A nanobody against ribonuclease VapC

Target, the bacterial ribonuclease VapC: MTAFVLDVSVTMAWCFEDESTDATWRLLDQLATDTALVPTIWAPEVANVLLVAERRRRLDRAQSRAFTARLLSLPIVVEGATRGHVLRTVLTLGRETGLAAYDAIYLDLAIRHDLPLATLDRSMRAAARKSRTRVLPS

Starting nanobody: QVQLQESGGGLVQAGGSLRLSCAASGSTSSIFWMGWYRQAPGKEREFVAAIIGGSRINYADSVKGRFTISRDNAKNTVYLQMNSLKPEDTAVYYCAVTLRFNLAYGYWGQGTQVTVSS

Predicted structure:
């Protein structure tokens, strides 16, 4: 079963103890039995956060390697969109919500699959609620 | 704090089998991920197998069908049954756990040597 669309903000809360809460860890517990759905931009975004964190010495390379290995062992499914869908539907959603295209891609995916959007980002949470899309953590 | 004790390594001929054990003790209620990595001489440590959230099992492609991970919850022990061993499986095998709240951090055992002769 697919549980939710997974944003980078929740993903990275699993990496850094000072960003973790019981609520974000309950989402991770769901992946023991269910799957998460992500757009193709998710992996580059995770990689970029890790590169920035390494540059700032928030993690070392061994910790990044451990995190990525564990993340890749989780049931996270990537779904792409056609360029036509992105340049029409996602673009329109970005205009309506005020979201950047990269964030609107996550909301679009959640809407299309009738799934909750797992995000800590305030603007994404607000946009999801206006679109009648459930937000996690609640 | 979690302590890990590995056992079961040794020398075995190609095609043979070994069973590794890892017993966890201490503050084990926070363990989320428990599994095995291995490190061959001159190579980086690589993932082998894990149990996630107590029920989901993942294997590296190189060991699928040959290795089986299992858990005895009463003993807080995870096992790695290694069948059809190849010389390429020669490595130090490390038990590893990840605690809730930080996937980037966890505990490692001291390692147990597995040597597969041709």
């Amino acid at each position: 079963m697919t549980a939710f669309v997974l944003d980078v903000s929740v993903t990275m809360a699993w990496c850094f103890e000072d960003e973790s809460t019981d609520a974000t860890w309950r989402l991770l517990d769901q992946l023991a039995t269910d799957t998460a759905l992500v757009p193709t931009i998710w992996a580059p975004e995770v990689a970029n956060v890790l590169l920035v964190a390494e540059r700032r010495r928030r993690l070392d390379r061994a910790q990044s390697r451990a995190f990525t290995a564990r993340l890749l062992s989780l049931p996270i499914v990537v779904e792409g969109a056609t360029r036509g869908h992105v340049l029409r539907t996602v673009l329109t959603l970005g205009r309506e919500t005020g979201l950047a295209a990269y964030d609107a891609i996550y909301l679009d995916l959640a809407i299309r699959h009738d799934l909750p959007l797992a995000t800590l980002d305030r603007s994404m949470r607000a946009a999801a609620r206006k679109s009648r899309t459930r937000v996690l953590p609640s | 704090q979690v302590q890990l004790q590995e056992s079961g390594g040794g020398l075995v001929q190609a095609g043979g089998s070994l069973r590794l054990s890892c017993a966890a003790s201490g503050s084990t209620s926070s363990i989320f991920w428990m599994g095995w990595y291995r490190q061959a001489p001159g190579k980086e440590r690589e993932f082998v197998a894990a149990i996630i959230g107590g029920s989901r099992i993942n294997y590296a492609d190189s060991v699928k069908g040959r290795f089986t991970i299992s858990r005895d919850n009463a003993k807080n022990t995870v096992y790695l049954q290694m069948n059809s061993l190849k010389p390429e499986d020669t490595a130090v095998y490390y038990c590893a756990v990840t605690l809730r709240f930080n996937l980037a951090y966890g505990y490692w055992g001291q390692g147990t040597q597995v040597t597969v002769s041709s």

The site is mostly helical. Target W14, W25, L28 and F67 offer a hydrophobic surface to the binder's CDR3, with charged D29 and R70 nearby, while CDR2 meets target L31 to D34 and S73 to P75. Residues are numbered sequentially along each chain. All structures and outcomes here are computed predictions, untested by experiment. Each mutant is built on and compared with the best design so far, called the reference.

1. Adding F101→N to the binder should leave binding about the same. In CDR3, F101 rests against target S20, D22 and W25, and its backbone hydrogen-bonds to S20. Asparagine only grazes S20 and W25, so those contacts seem dispensable. The reference stands.

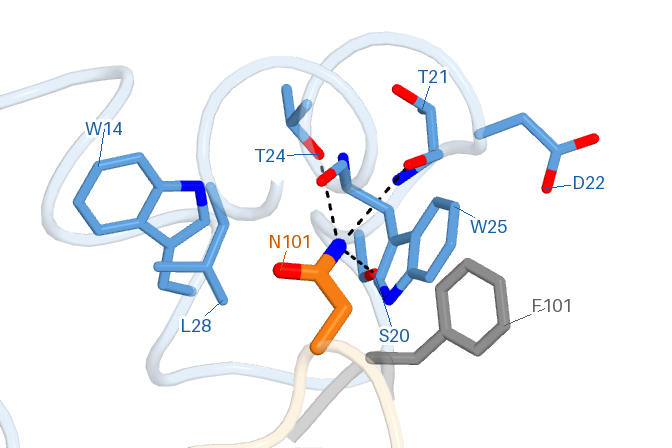
F101→N near target S20, D22 and W25, with the old side chain gray, the new one orange and target residues blue. Only one of the repeated predictions is pictured each time, with dashes for its possible hydrogen bonds; the text counts only contacts that most of the models share.

2. With F32→K in CDR1 and S55→G in CDR2, the target is expected to find the binder a looser partner. F32 covers target W25 and L28, whereas S55 just brushes A32 and T33. The mutant cannot be placed reliably. Lysine plausibly suits that hydrophobic patch poorly, but the changes are not tested separately. Neither is kept.

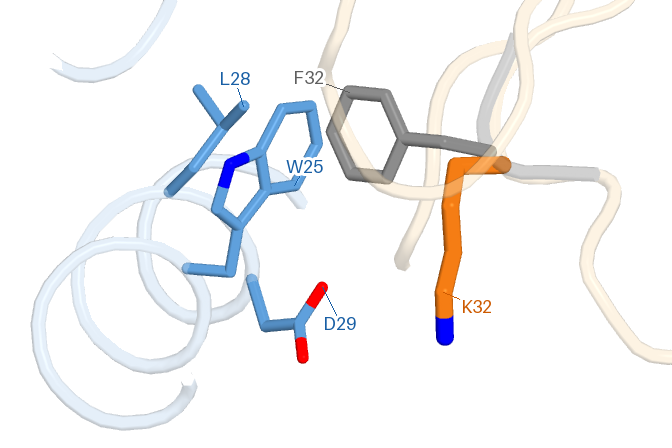
F32→K, overlaid on the earlier pose, beside target W25, L28 and D29.

3. Together, W33→Y and R56→V are predicted to benefit binding. In CDR1, tyrosine preserves tryptophan's contact with target R70 and adds a hydrogen bond to S73. In CDR2, valine gives up arginine's hydrogen bonds to the backbone of target L31, T33 and D34, while binder I52 gains contact with A32. The pair enters the reference, with the credit undivided.

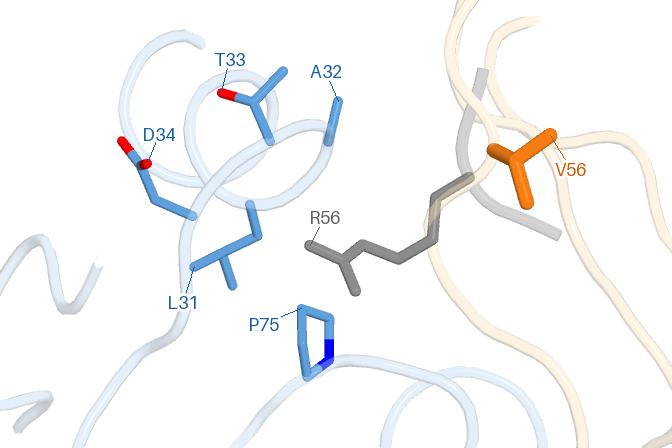
R56→V beside target L31 to D34 and P75.

4. The V56→R mutant is modelled as binding less strongly than the reference. Valine hardly reaches target A32, yet restoring arginine leaves the binding position uncertain. The contacts do not explain why. V56 stays.

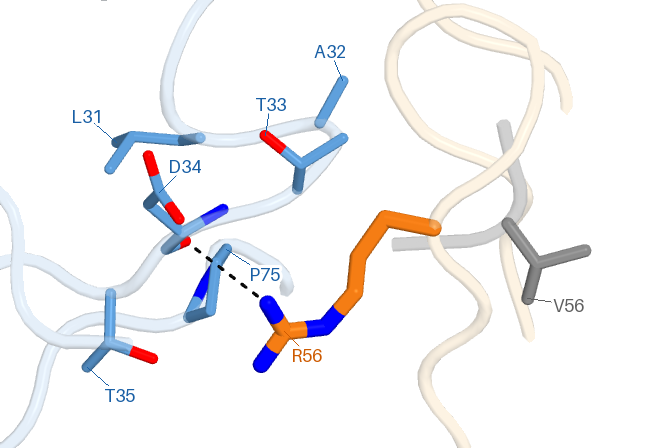
V56→R near target L31 to T35 and P75.

5. Incorporating G106→D should boost affinity. This CDR3 glycine scarcely meets target R70, whereas aspartate forms a salt bridge with it. The pose also shifts: binder F32 trades target W25 for L74, framework Y37 gains a hydrogen bond to R70, and Y33 loses its bond to S73. Both charge pairing and repositioning may contribute. This becomes the reference.

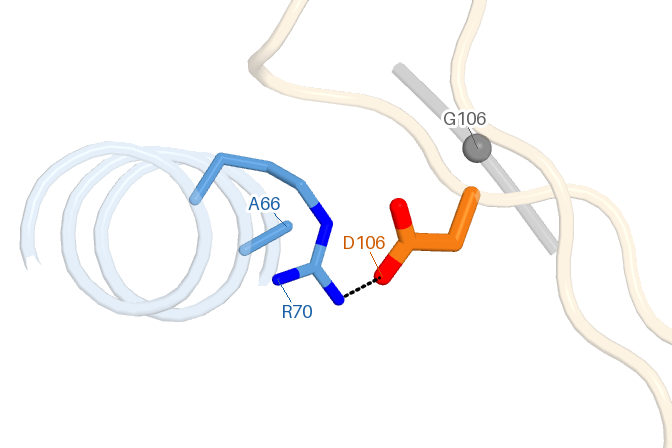
G106→D beside target A66 and R70.

6. The F101→R change is predicted to hurt binding. F101 now lies against target E17 and W25. Arginine makes a salt bridge with E17 but leaves W25, and the new charge pair apparently fails to pay for the exchange. F101 is retained.

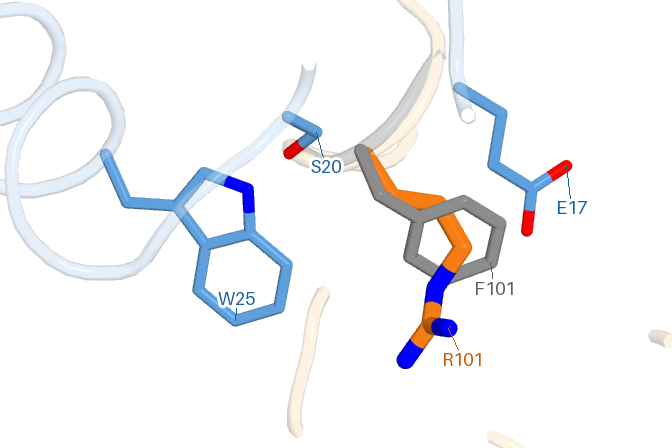
F101→R near target E17, S20 and W25.

7. Adding T98→L should make binding much weaker. T98, in CDR3, touches and hydrogen-bonds to target R70, and the mutant has no dependable placement. Leucine lacks the hydroxyl and is bulkier, either of which could matter beside R70. The reference is unchanged.

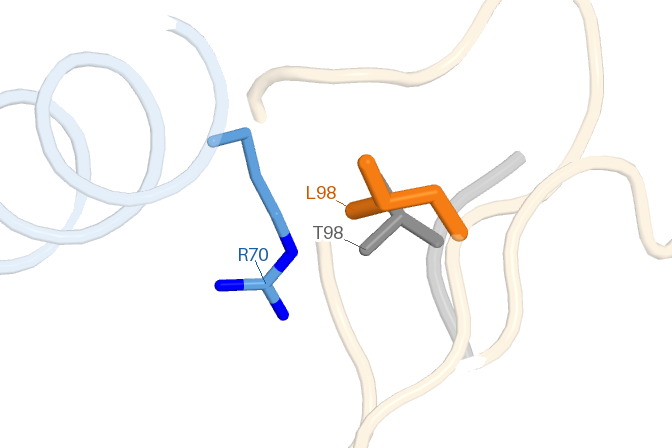
T98→L beside target R70.

8. If Y33→H, F101→H and Y105→N are introduced, the computed complex is far looser. H33 hydrogen-bonds to target R70 and S73, H101 keeps phenylalanine's contacts with E17 and W25, and N105 replaces a glancing CDR3 contact with A66 by a hydrogen bond to Q63. Binder I57 leaves target S73, but the contacts hardly account for so large a decline. All three are dropped.

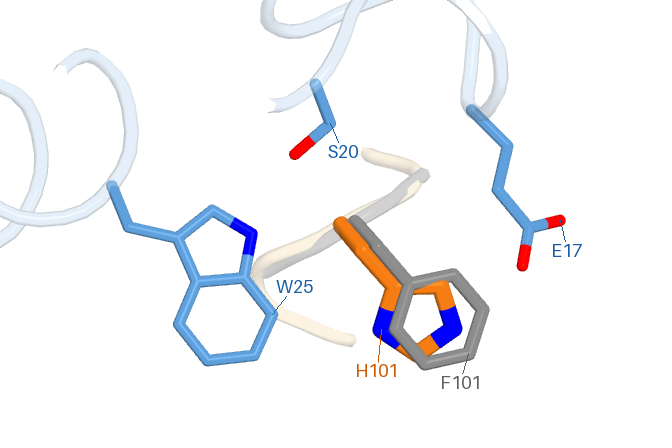
F101→H near target E17, S20 and W25.

9. L103→N is predicted to be highly detrimental to binding. This CDR3 leucine nestles among target W14, L28, F67 and R70, with a backbone-to-backbone hydrogen bond to W14. With asparagine, no convincing complex emerges. The residues are similar in size, so the likely problem is burying a polar amide among mostly nonpolar groups. L103 stays.

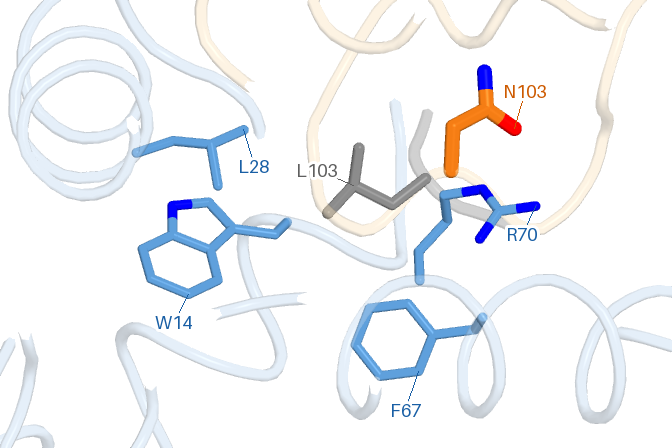
L103→N, overlaid on the earlier pose, among target W14, L28, F67 and R70.

10. The N102→V mutant is expected to bind far less strongly than the reference. N102 only skims target W14, C15 and E17, yet valine leaves the pose unresolved. Asparagine may support a loop shape that presents neighbouring L103, something a β-branched residue could disturb. The change is discarded.

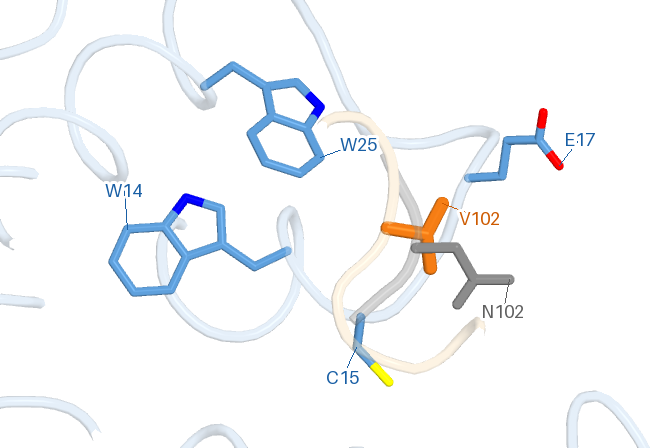
N102→V near target W14, C15, E17 and W25.

11. Incorporating V56→R into the current reference should raise affinity. Valine has no lasting target contact, while arginine hydrogen-bonds to the backbone of L31, A32 and D34 and lies against A32 and P75. Its guanidinium group suits the carbonyls exposed at a helix end. This mutant differs from mutant 4 only by D106, so the shifted pose may be what lets arginine help. R56 is carried forward.

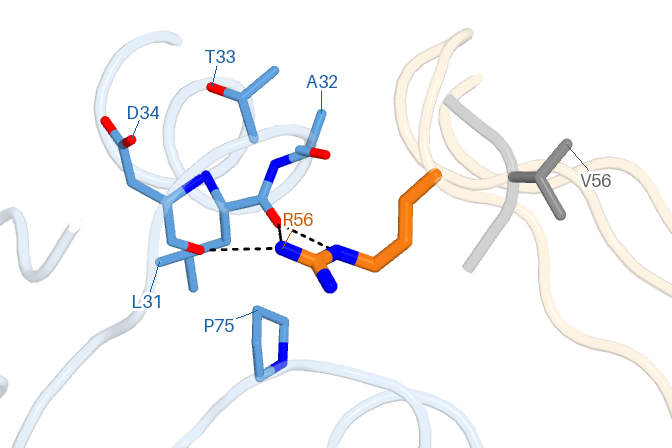
V56→R beside target L31 to D34 and P75.

12. The combination of F101→R and N102→E is predicted to hurt binding badly. R101 leaves target E17, pairs with D22 and still touches W25, while E102 loses even asparagine's faint contacts. Binder L103 also loses its backbone bond to target W14 and its contact with R70. This suggests a disturbed loop, though neither change can be blamed alone. The reference stands.

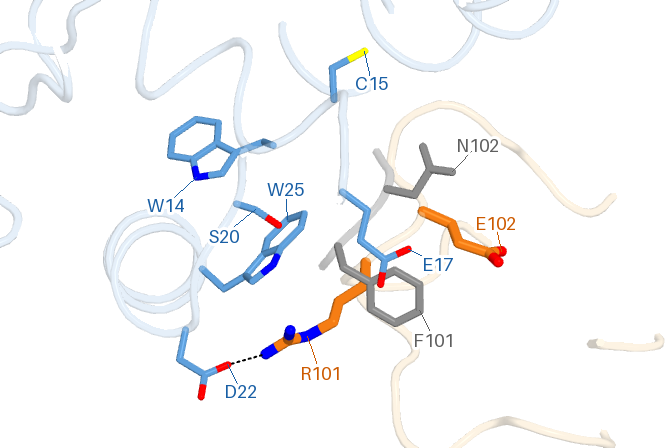
F101→R and N102→E near target W14, E17, D22 and W25.

13. Adding S30→Y, I52→T and R100→H should weaken binding greatly. In the reference, CDR1's S30 grazes target W25, I52 contacts S73, and CDR3's R100 lies over W25 and forms a salt bridge with D29. The mutant's placement is unreliable. Shorter, mostly neutral histidine would struggle to keep that bridge, but the other changes may matter too. None is kept.

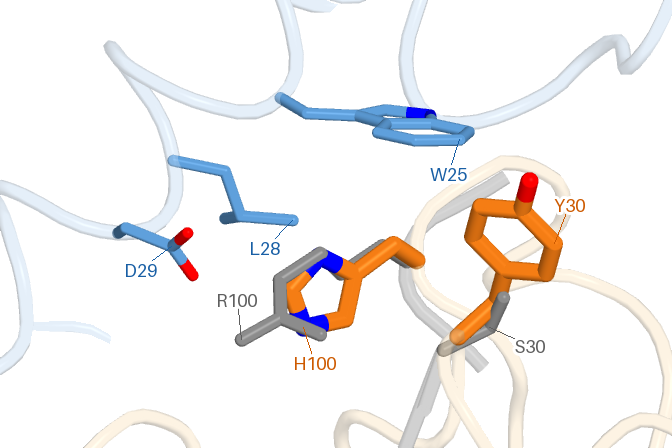
R100→H and S30→Y near target W25, L28 and D29.

14. With G53→L, Y105→R and D106→T, the target is expected to find the binder a tighter partner. In CDR2, leucine covers target L31 and A32, where glycine only brushed A32. R105 makes no persistent contact, and T106 is as marginal as D106, which by now has no salt bridge. Binder S30 and F32 gain contacts with target W25 and R70, respectively. Added hydrophobic burial at 53 is a plausible cause, though it is not isolated. All three join the reference.

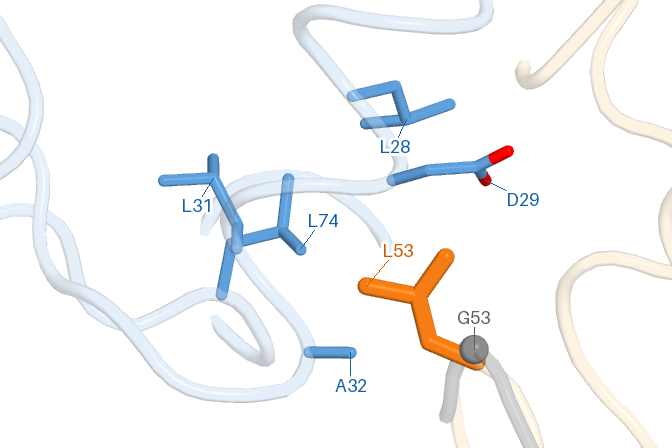
G53→L near target L28, L31, A32 and L74.

15. R56→E is predicted to be very detrimental to binding. Arginine's hydrogen bonds to the backbone of target L31, A32 and D34 vanish, and glutamate merely grazes S73. A carboxylate cannot donate to carbonyls and is probably repelled by them. Binder L53 also loses target L31, while Y37 and T98 lose R70. R56 stays.

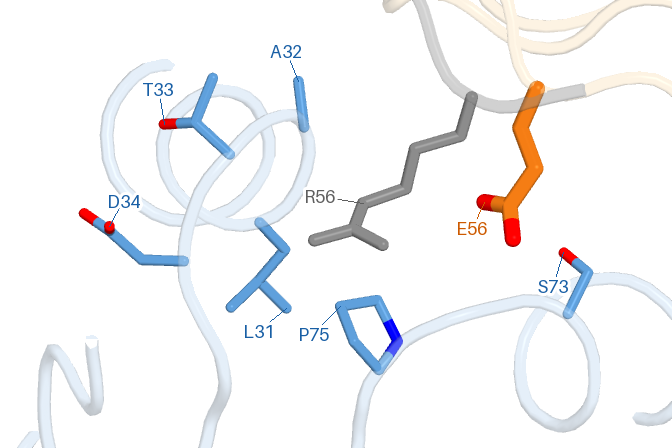
R56→E near target L31 to D34, S73 and P75.

16. The F101→D mutant is modelled as binding about as strongly as the reference. Aspartate keeps the contact with target W25 and brings its negative charge close to E17, with little apparent cost. Since asparagine is also tolerated and arginine is not, simple charge matching does not explain this position. F101 remains.

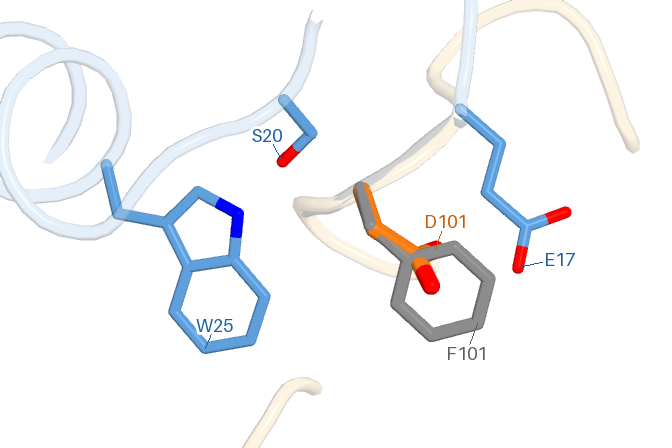
F101→D near target E17, S20 and W25.

The best design is mutant 14, which carries W33→Y, G53→L, Y105→R and G106→T relative to the start. It has a confidently modelled interface and is predicted to bind far better than the starting nanobody.

Final nanobody: QVQLQESGGGLVQAGGSLRLSCAASGSTSSIFYMGWYRQAPGKEREFVAAIILGSRINYADSVKGRFTISRDNAKNTVYLQMNSLKPEDTAVYYCAVTLRFNLARTYWGQGTQVTVSS

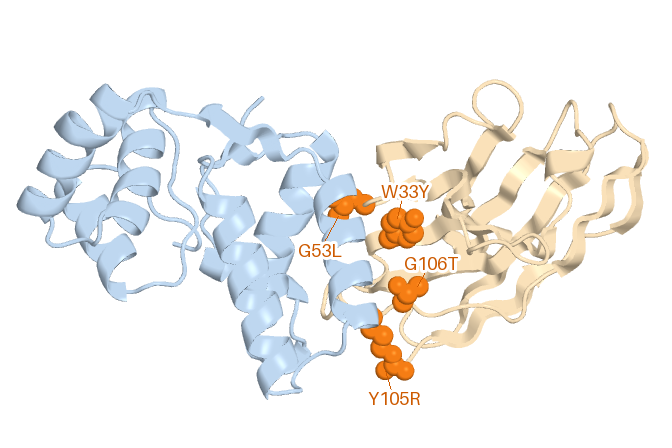
The whole final complex, with the target pale blue, the binder pale orange and side chains that differ from the start as orange spheres.

For this target, the predictions favor a hydrophobic leucine at binder 103 among target W14, L28 and F67, with N102 preserved beside it. Around target R70 they favor small, polar T98 and the aromatic rings of F32, Y33 and Y37. In the final pose, binder 56 needs arginine's hydrogen-bond donors for the target backbone at L31, A32 and D34. Binder L53 against target L31 and A32, and binder R100 paired with target D29, also look worth keeping, though both are tested only in combinations. Position 101 accepts phenylalanine, asparagine or aspartate.

The predictions argue against a polar amide at 103, leucine at 98, valine at 102, glutamate at 56 and arginine at 101. They also caution against judging a change by its new salt bridges or hydrogen bonds alone, since its effect can depend on the rest of the binder.